User: The target is bacterial 6-carboxy-5,6,7,8-tetrahydropterin synthase: MGVYEVIVSSRFSARHGVALPGGVMEEPHEHVWVITASFRADELDENGFVIDFTKVQKALNEIVAELEGNDLNKLLANQNGSATAECLAEYLAGKLSQRVGRDVYYVRVSEAPGCSAAFYPTGEGT

The starting antibody Fv, numbered sequentially along each chain, is: VH: EVQLQQSGPELVKPGASVKISCKASGYNFTSGSINWMKQSPEKSLEWIGEIDAETGEITDNQKFKAKATLTVDKSSSTAYMQLKSLTSEDSAVYYCARGDLEYWGQGTSVTVSS VL: DIVLTQSPASLAVSLGQRATISCRASESVKGKSINFVQWYQQKPGQPPKVLIYAGSYLHSGVPARFSGSGSGTDFSLNIHPVEEDDIAMYFCQQSRKDPWTFGGGTKLEIK

Structure prediction before any mutation:
Amino acid sequence: MGVYEVIVSSRFSARHGVALPGGVMEEPHEHVWVITASFRADELDENGFVIDFTKVQKALNEIVAELEGNDLNKLLANQNGSATAECLAEYLAGKLSQRVGRDVYYVRVSEAPGCSAAFYPTGEGT
Amino acid sequence: EVQLQQSGPELVKPGASVKISCKASGYNFTSGSINWMKQSPEKSLEWIGEIDAETGEITDNQKFKAKATLTVDKSSSTAYMQLKSLTSEDSAVYYCARGDLEYWGQGTSVTVSS
Amino acid sequence: DIVLTQSPASLAVSLGQRATISCRASESVKGKSINFVQWYQQKPGQPPKVLIYAGSYLHSGVPARFSGSGSGTDFSLNIHPVEEDDIAMYFCQQSRKDPWTFGGGTKLEIK
Repeated sequence: MGVYEVIVSSRFSARHGVALPGGVMEEPHEHVWVITASFRADELDENGFVIDFTKVQKALNEIVAELEGNDLNKLLANQNGSATAECLAEYLAGKLSQRVGRDVYYVRVSEAPGCSAAFYPTGEGT
Repeated sequence: EVQLQQSGPELVKPGASVKISCKASGYNFTSGSINWMKQSPEKSLEWIGEIDAETGEITDNQKFKAKATLTVDKSSSTAYMQLKSLTSEDSAVYYCARGDLEYWGQGTSVTVSS
Repeated sequence: DIVLTQSPASLAVSLGQRATISCRASESVKGKSINFVQWYQQKPGQPPKVLIYAGSYLHSGVPARFSGSGSGTDFSLNIHPVEEDDIAMYFCQQSRKDPWTFGGGTKLEIK
């Protein structure tokens, strides 16, 4: 049984630091963050879409624009722990789902080529 | 910094029309939508509708379809709501908010009195 | 329309204690895993300020003493410890189905 998937991406520049061994916070440093979001459906709508990815792309761009040029540690200070790619992925998944009125399948956050973290709101399996 | 600046208070007579403005700054206006809400003393907040700032496409609450007209002016990054055929039941504070309702304007008080 | 019923309508809590506000939806506001419920704080003469989105996620910059819980039709906003700055009206809101609707509000006071 097949599943359809729509994927959108966006990028922004922001600073962050993470906790080092011993509990010391790393000095904040600038990254270009690449965000990828996925929506899935078992069936297409009457127009042959999973979701209107133009609407989704607009929503994602709006959300990441709030992060652009900021210190993510300060912006996400109320989220327990450091401003890691994992924490950012979870934050964006909730925000994007709310904005478009439909669950994302995942959000993936990359701060460097070949390195990414993802959050899957359904949490199926480990 | 995202800001939504609404036009000032309105004191109007029954039967008149009023046009409330909502000027956006600090983000790309056409990348999102603007929502409008009504808050009256006797009722909670009510959602009036949403307008796409790029296309002008409207999704509205059927309750307000005949009362409120939503428009945008992309060149000035401003959304508008016109309320027509005003009655005392339209006296309220009206808010605009960006798409996911996380940034709200300061509100516009409309008072309809005879 | 989805009706959101908040309780209590008014709540008086001592400083440092826990305040709990309930929101019940007339039908589920849950997608596959995300609950499409937000919580807002409104101080007199000010617009609402979002506290919680998607049922339980804190909006950026909101103090961690605010928390949201619940699923499906039953949701709660918790404030612990309650501070003087928390005197306000609180609203839940659903974004699962059009028209978006709000709860009737809960007034929090310090006793």

Advisor: All the structures and effects described here are computed predictions of the interface, not measurements.

User: Take heavy R to E at position 98, G to T at 99 and Y to R at 103. R98 forms a salt bridge with target E66, Y103 rests against E66, and G99 grazes target E62 and R99. Is this mutant predicted to strengthen or weaken binding?

Advisor: To weaken it, so the starting design remains the baseline. No reliable pose emerges. Putting an acid where arginine paired with E66 could cause repulsion, though the swaps can't be judged separately.

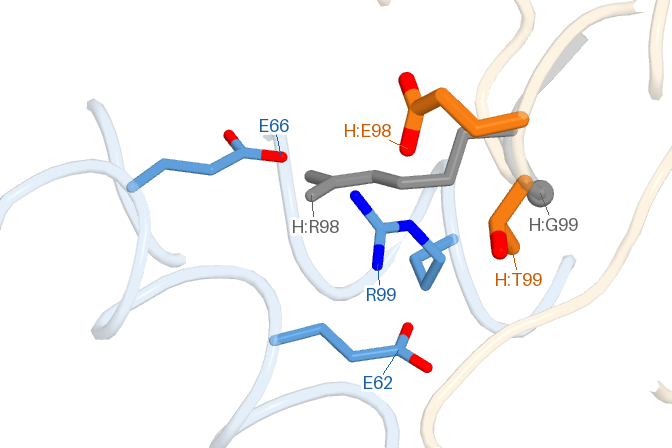
Heavy R98E and G99T near target E62, E66 and R99, with old side chains gray, new ones orange and target residues blue. Dashes in these pictures mark polar contacts in a single prediction; some don't hold up in repeat predictions, and the text doesn't count them.

User: Light K32 hydrogen-bonds to target D103 through its backbone. How would K to E at position 32 change the interaction?

Advisor: Predicted binding hardly moves, and the baseline stays. E32 keeps the bond, which doesn't involve the side chain, probably explaining why reversing the charge is tolerated.

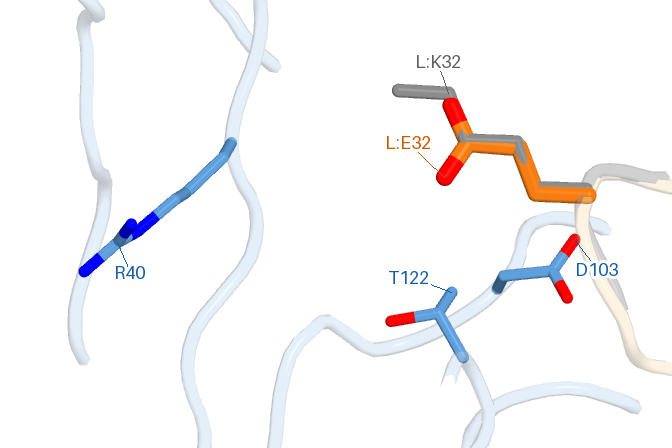
Light K32E with target R40, D103 and T122.

User: Consider heavy E to Y at position 102 with light Y to L at 53. E102 pairs with target K95 but lies near E66. Y53, a framework residue, lies against target Y91, G94, K95 and Q98 and hydrogen-bonds to Y91's backbone. True or false: predicted binding changes very little.

Advisor: False; it deteriorates sharply, and both swaps are dropped. The complex has no dependable arrangement. Losing the salt bridge may contribute, and leucine may cover that helical surface less well than a flat ring.

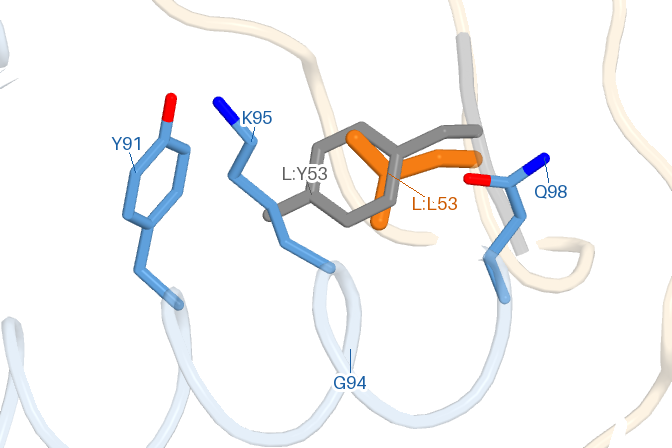
Light Y53L with target Y91, G94, K95 and Q98.

User: Now light S to A at position 33 and Y to F at 53. S33 hydrogen-bonds to target D103 and P121's backbone and touches T122, while Y53 bonds to Y91. Should I worry about binding?

Advisor: No, it is predicted to improve, and this becomes the baseline. A33 keeps its backbone bond to D103 and nestles against P121 and T122. F53 still covers Y91, G94 and K95. Elsewhere, heavy E54 gains a salt bridge with target K58, and light Y57 reaches G94. Both hydroxyls seem dispensable, perhaps because their bonds didn't repay the cost of shedding water, but neither swap can take sole credit.

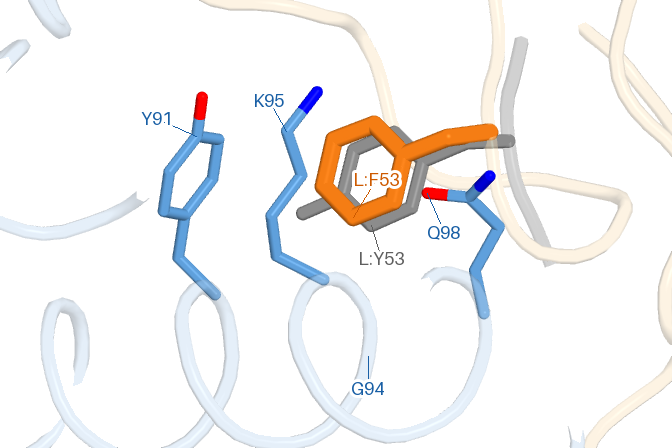
Light Y53F with target Y91, G94, K95 and Q98.

User: Light A54 sits against target G94, and light S95 only brushes Q98 and G101. Would A to Y at position 54 with S to Y at 95 strengthen or weaken binding?

Advisor: The prediction is much weaker binding, so neither is kept. No convincing pose remains. Where alanine already meets a helix glycine, there is probably little room for tyrosine, and the ring at 95 could add crowding.

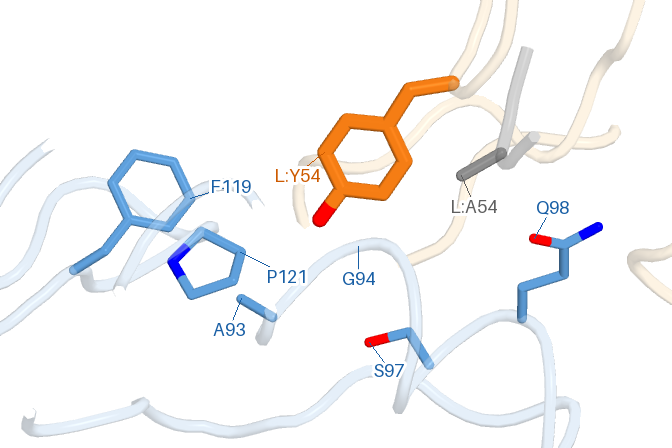
Light A54Y with target G94, S97, Q98 and their neighbors.

User: Heavy S33 hydrogen-bonds to target E62 and R99, and light F53 covers Y91, G94 and K95. What would heavy S to Y at position 33 plus light F to D at 53 do?

Advisor: They would greatly weaken predicted binding; the baseline stands. The model can't place the antibody with confidence. Aspartate would be costly to bury where a ring lay, and tyrosine may not fit serine's space. Either could be responsible.

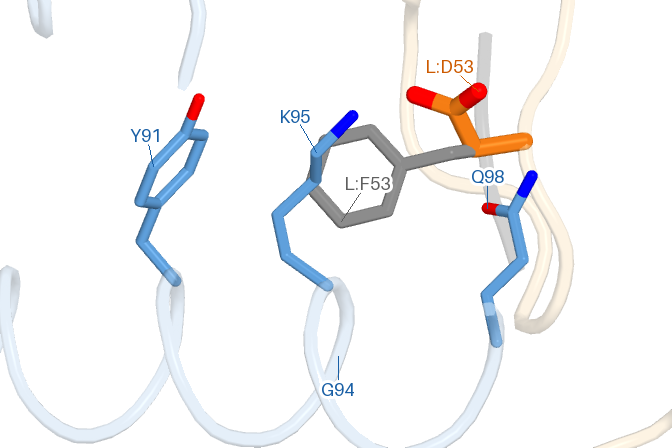
Light F53D with target Y91, G94, K95 and Q98.

User: Try heavy E to W at position 54, heavy R to H at 98 and light F to L at 36. E54 pairs with target K58, R98 engages E62 and E66, and F36 lies along S97, Q98 and G101 through D103. True or false: little changes.

Advisor: False; predicted binding falls steeply, and the mutant is discarded. No trustworthy pose is found. Charge pairing and aromatic packing are given up together, so the blame can't be divided.

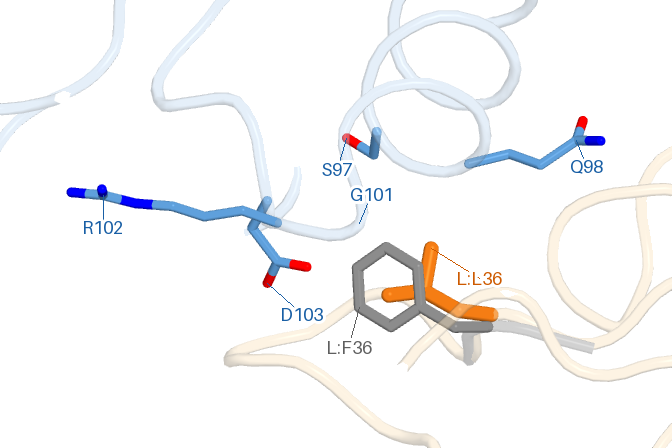
Light F36L with target S97, Q98, G101, R102 and D103.

User: What about light G to K at position 31 and A to M at 33? G31 skims target D103, while A33 bonds to D103 through its backbone and touches P121 and T122. Is binding at risk?

Advisor: Yes, it is predicted to be far worse, so the baseline holds. K31 touches G101 and bonds to its backbone, and M33 retains alanine's contacts. However, heavy R98 loses its packing on target E62, and light H59 its bond to N78. The local contacts don't explain so large a drop; bulkier residues may strain this CDR-L1 loop.

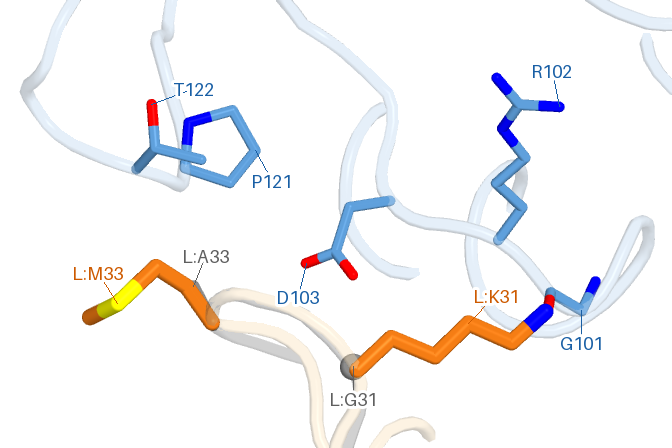
Light G31K and A33M with target G101, R102, D103, P121 and T122.

User: Heavy G99, in CDR-H3, makes a backbone hydrogen bond to target R99. Does G to S at position 99 strengthen or weaken binding?

Advisor: It is predicted to strengthen it, giving a new baseline. S99 hydrogen-bonds to target E62 and leans on R99, while heavy T30 gains a bond to K58 and heavy D100 engages Q98. A small hydroxyl group seems to suit this charged spot. Threonine appeared here only alongside other swaps, so its own effect is unknown.

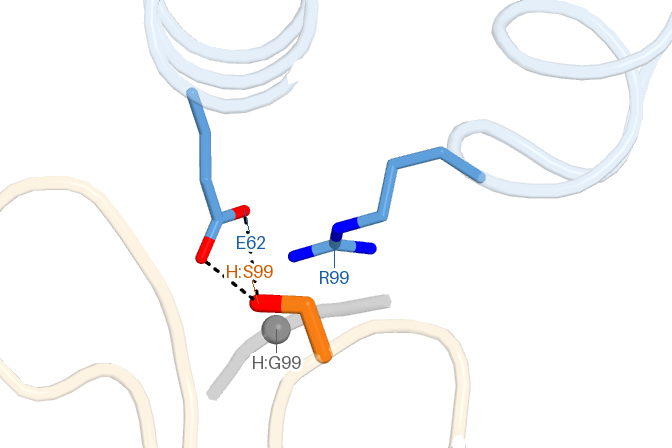
Heavy G99S with target E62 and R99.

User: Take heavy S to D at position 31, light K to E at 32 and light F to Y at 36. S31 grazes target K58 and E62, K32 has its backbone bond to D103, and F36 lies on S97, Q98, G101 and R102. How would the interaction change?

Advisor: It is expected to strengthen, and all three swaps carry forward. Y36 preserves the packing and adds hydrogen bonds to D103 and the backbone of R102 and D103. D31 remains peripheral, and E32 keeps its bond despite the nearby like charge. Heavy T30 and D100 lose their recent bonds. The tyrosine hydroxyl is a plausible source of the gain, but it isn't tested alone.

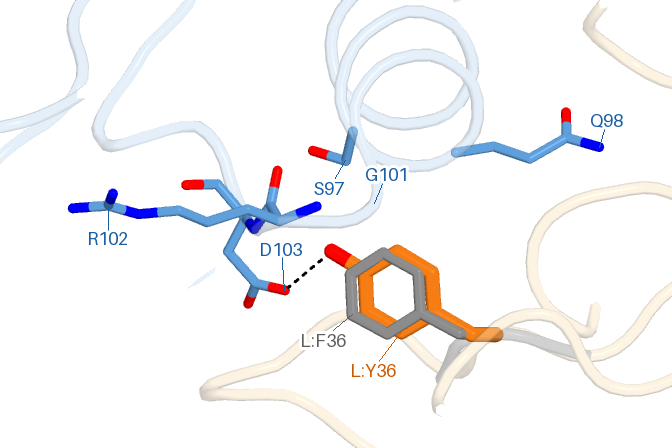
Light F36Y with target S97, Q98, G101, R102 and D103.

User: Light L58 touches target N78 and makes a backbone bond to Q79. True or false: L to V at position 58 changes binding very little.

Advisor: True, by the prediction, and L58 stays. Valine makes the same contacts, suggesting that leucine's extra length adds little.

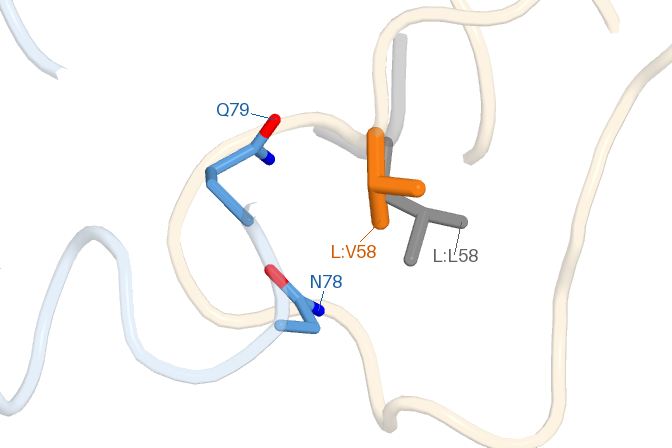
Light L58V with target N78 and Q79.

User: Light Y36 spans target S97, Q98 and G101 through D103. Should Y to T at position 36 worry me?

Advisor: Yes, predicted binding worsens greatly, so Y36 stays. Threonine makes no lasting contact, and light I34, Q38 and A54 lose their packing on P121, Q98 and G94 respectively. Heavy D31 gains contact with E62, without compensating. The ring apparently supplies reach and supports neighboring contacts, which a hydroxyl on a short side chain cannot do.

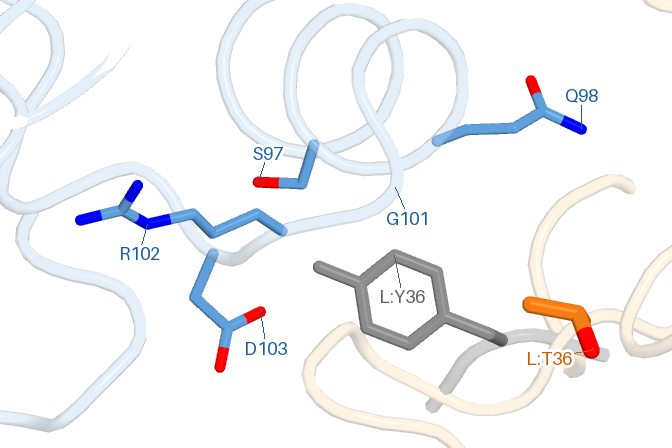
Light Y36T with target S97, Q98, G101, R102 and D103.

User: Light Y57 rests on target E90 and G94. Is Y to K at position 57 predicted to strengthen or weaken binding?

Advisor: Neither; it stays about the same, as does the baseline. K57 touches E90 and forms a salt bridge with it, but leaves G94. The new charge pair may merely offset the lost packing.

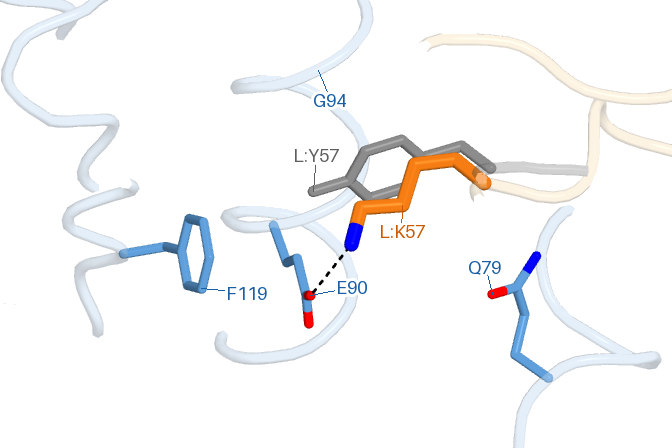
Light Y57K with target Q79, E90, G94 and F119.

User: Light S95, in CDR-L3, just reaches target Q98. How would S to V at position 95 affect things?

Advisor: It likely wouldn't change predicted binding, and it isn't adopted. V95 presses on Q98 and light A54 gains a backbone bond to it, but heavy D100 loses contact there. This looks like an even trade around one target residue.

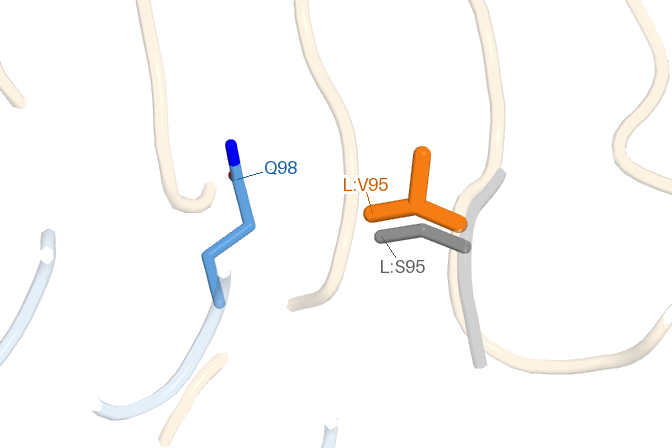
Light S95V with target Q98.

User: Consider light Y to L at position 57 with S to G at 95, replacing the ring on target E90 and G94 and the serine beside Q98. True or false: binding barely changes.

Advisor: False; predicted binding improves, and this is the new baseline. L57 touches only E90, and G95 has no steady contact. Heavy D100 gains a bond to target R99's backbone, and light A54 one to Q98, though the latter also appears with V95 without benefit. Trimming these side chains may let the neighbors settle, but their shares are unresolved.

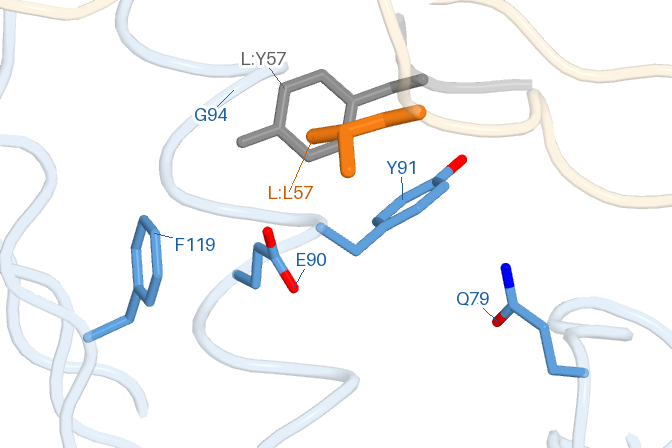
Light Y57L with target Q79, E90, Y91, G94 and F119.

User: Heavy E102 now pairs with target R99, close to E62, and light N35 brushes Q98. Should I be concerned about heavy E to Y at position 102 with light N to K at 35?

Advisor: Yes, binding is predicted to worsen, so neither is kept. Y102 lies against target K95 without the salt bridge, and K35 still only brushes Q98. Heavy D100 loses its Q98 packing and R99 backbone bond, and light F53 slips off Q98. Removing an acid beside R99 is a likely cause, though K35 may contribute.

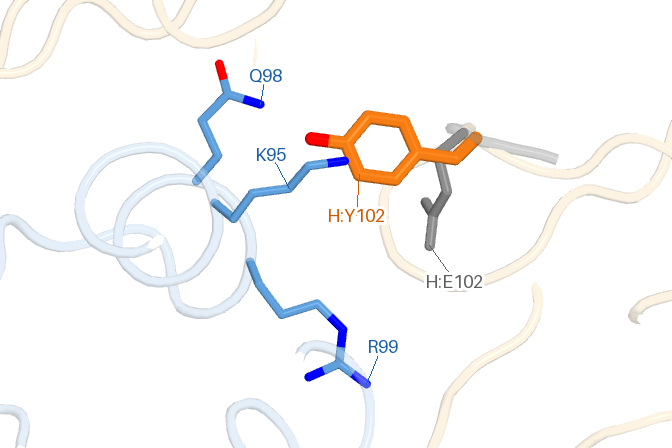
Heavy E102Y with target K95, Q98 and R99.

User: Which design is best overall, and what does this target want?

Advisor: The best carries heavy S31D and G99S with light K32E, S33A, F36Y, Y53F, Y57L and S95G. It has a confidently modelled interface and is predicted to bind far better than the start: VH: EVQLQQSGPELVKPGASVKISCKASGYNFTDGSINWMKQSPEKSLEWIGEIDAETGEITDNQKFKAKATLTVDKSSSTAYMQLKSLTSEDSAVYYCARSDLEYWGQGTSVTVSS VL: DIVLTQSPASLAVSLGQRATISCRASESVKGEAINYVQWYQQKPGQPPKVLIFAGSLLHSGVPARFSGSGSGTDFSLNIHPVEEDDIAMYFCQQGRKDPWTFGGGTKLEIK

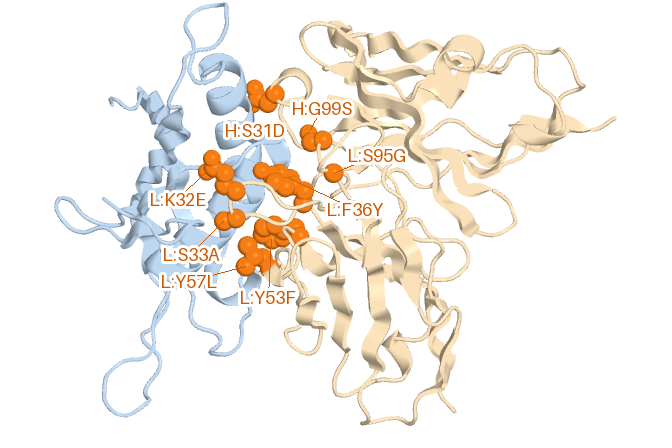
The final complex, with the target pale blue, the binder pale orange and side chains that differ from the start as orange spheres.

The predictions favor aromatic rings on the light chain: tyrosine at 36, reaching from target S97 to D103, and phenylalanine at 53, over Y91, G94, K95 and Q98. Beside them, the backbone of light 32 to 34 holds D103, with I34 and a small residue at 33 against P121.

On the heavy chain they favor complementary charges: R98 facing target E62 and E66, D100 and E102 around target R99, and E54 and E57 toward K58 and K55. Serine at heavy 99 adds a bond to E62.

Light 32, 57 and 58 tolerate some variety, and glycine suffices at light 95. The clearest thing to avoid is a short side chain at light 36. On evidence from combined swaps only, the predictions also discourage losing the ring at light 53, removing the heavy chain's paired charges, and adding bulk at light 31, 33 and 54 or heavy 33.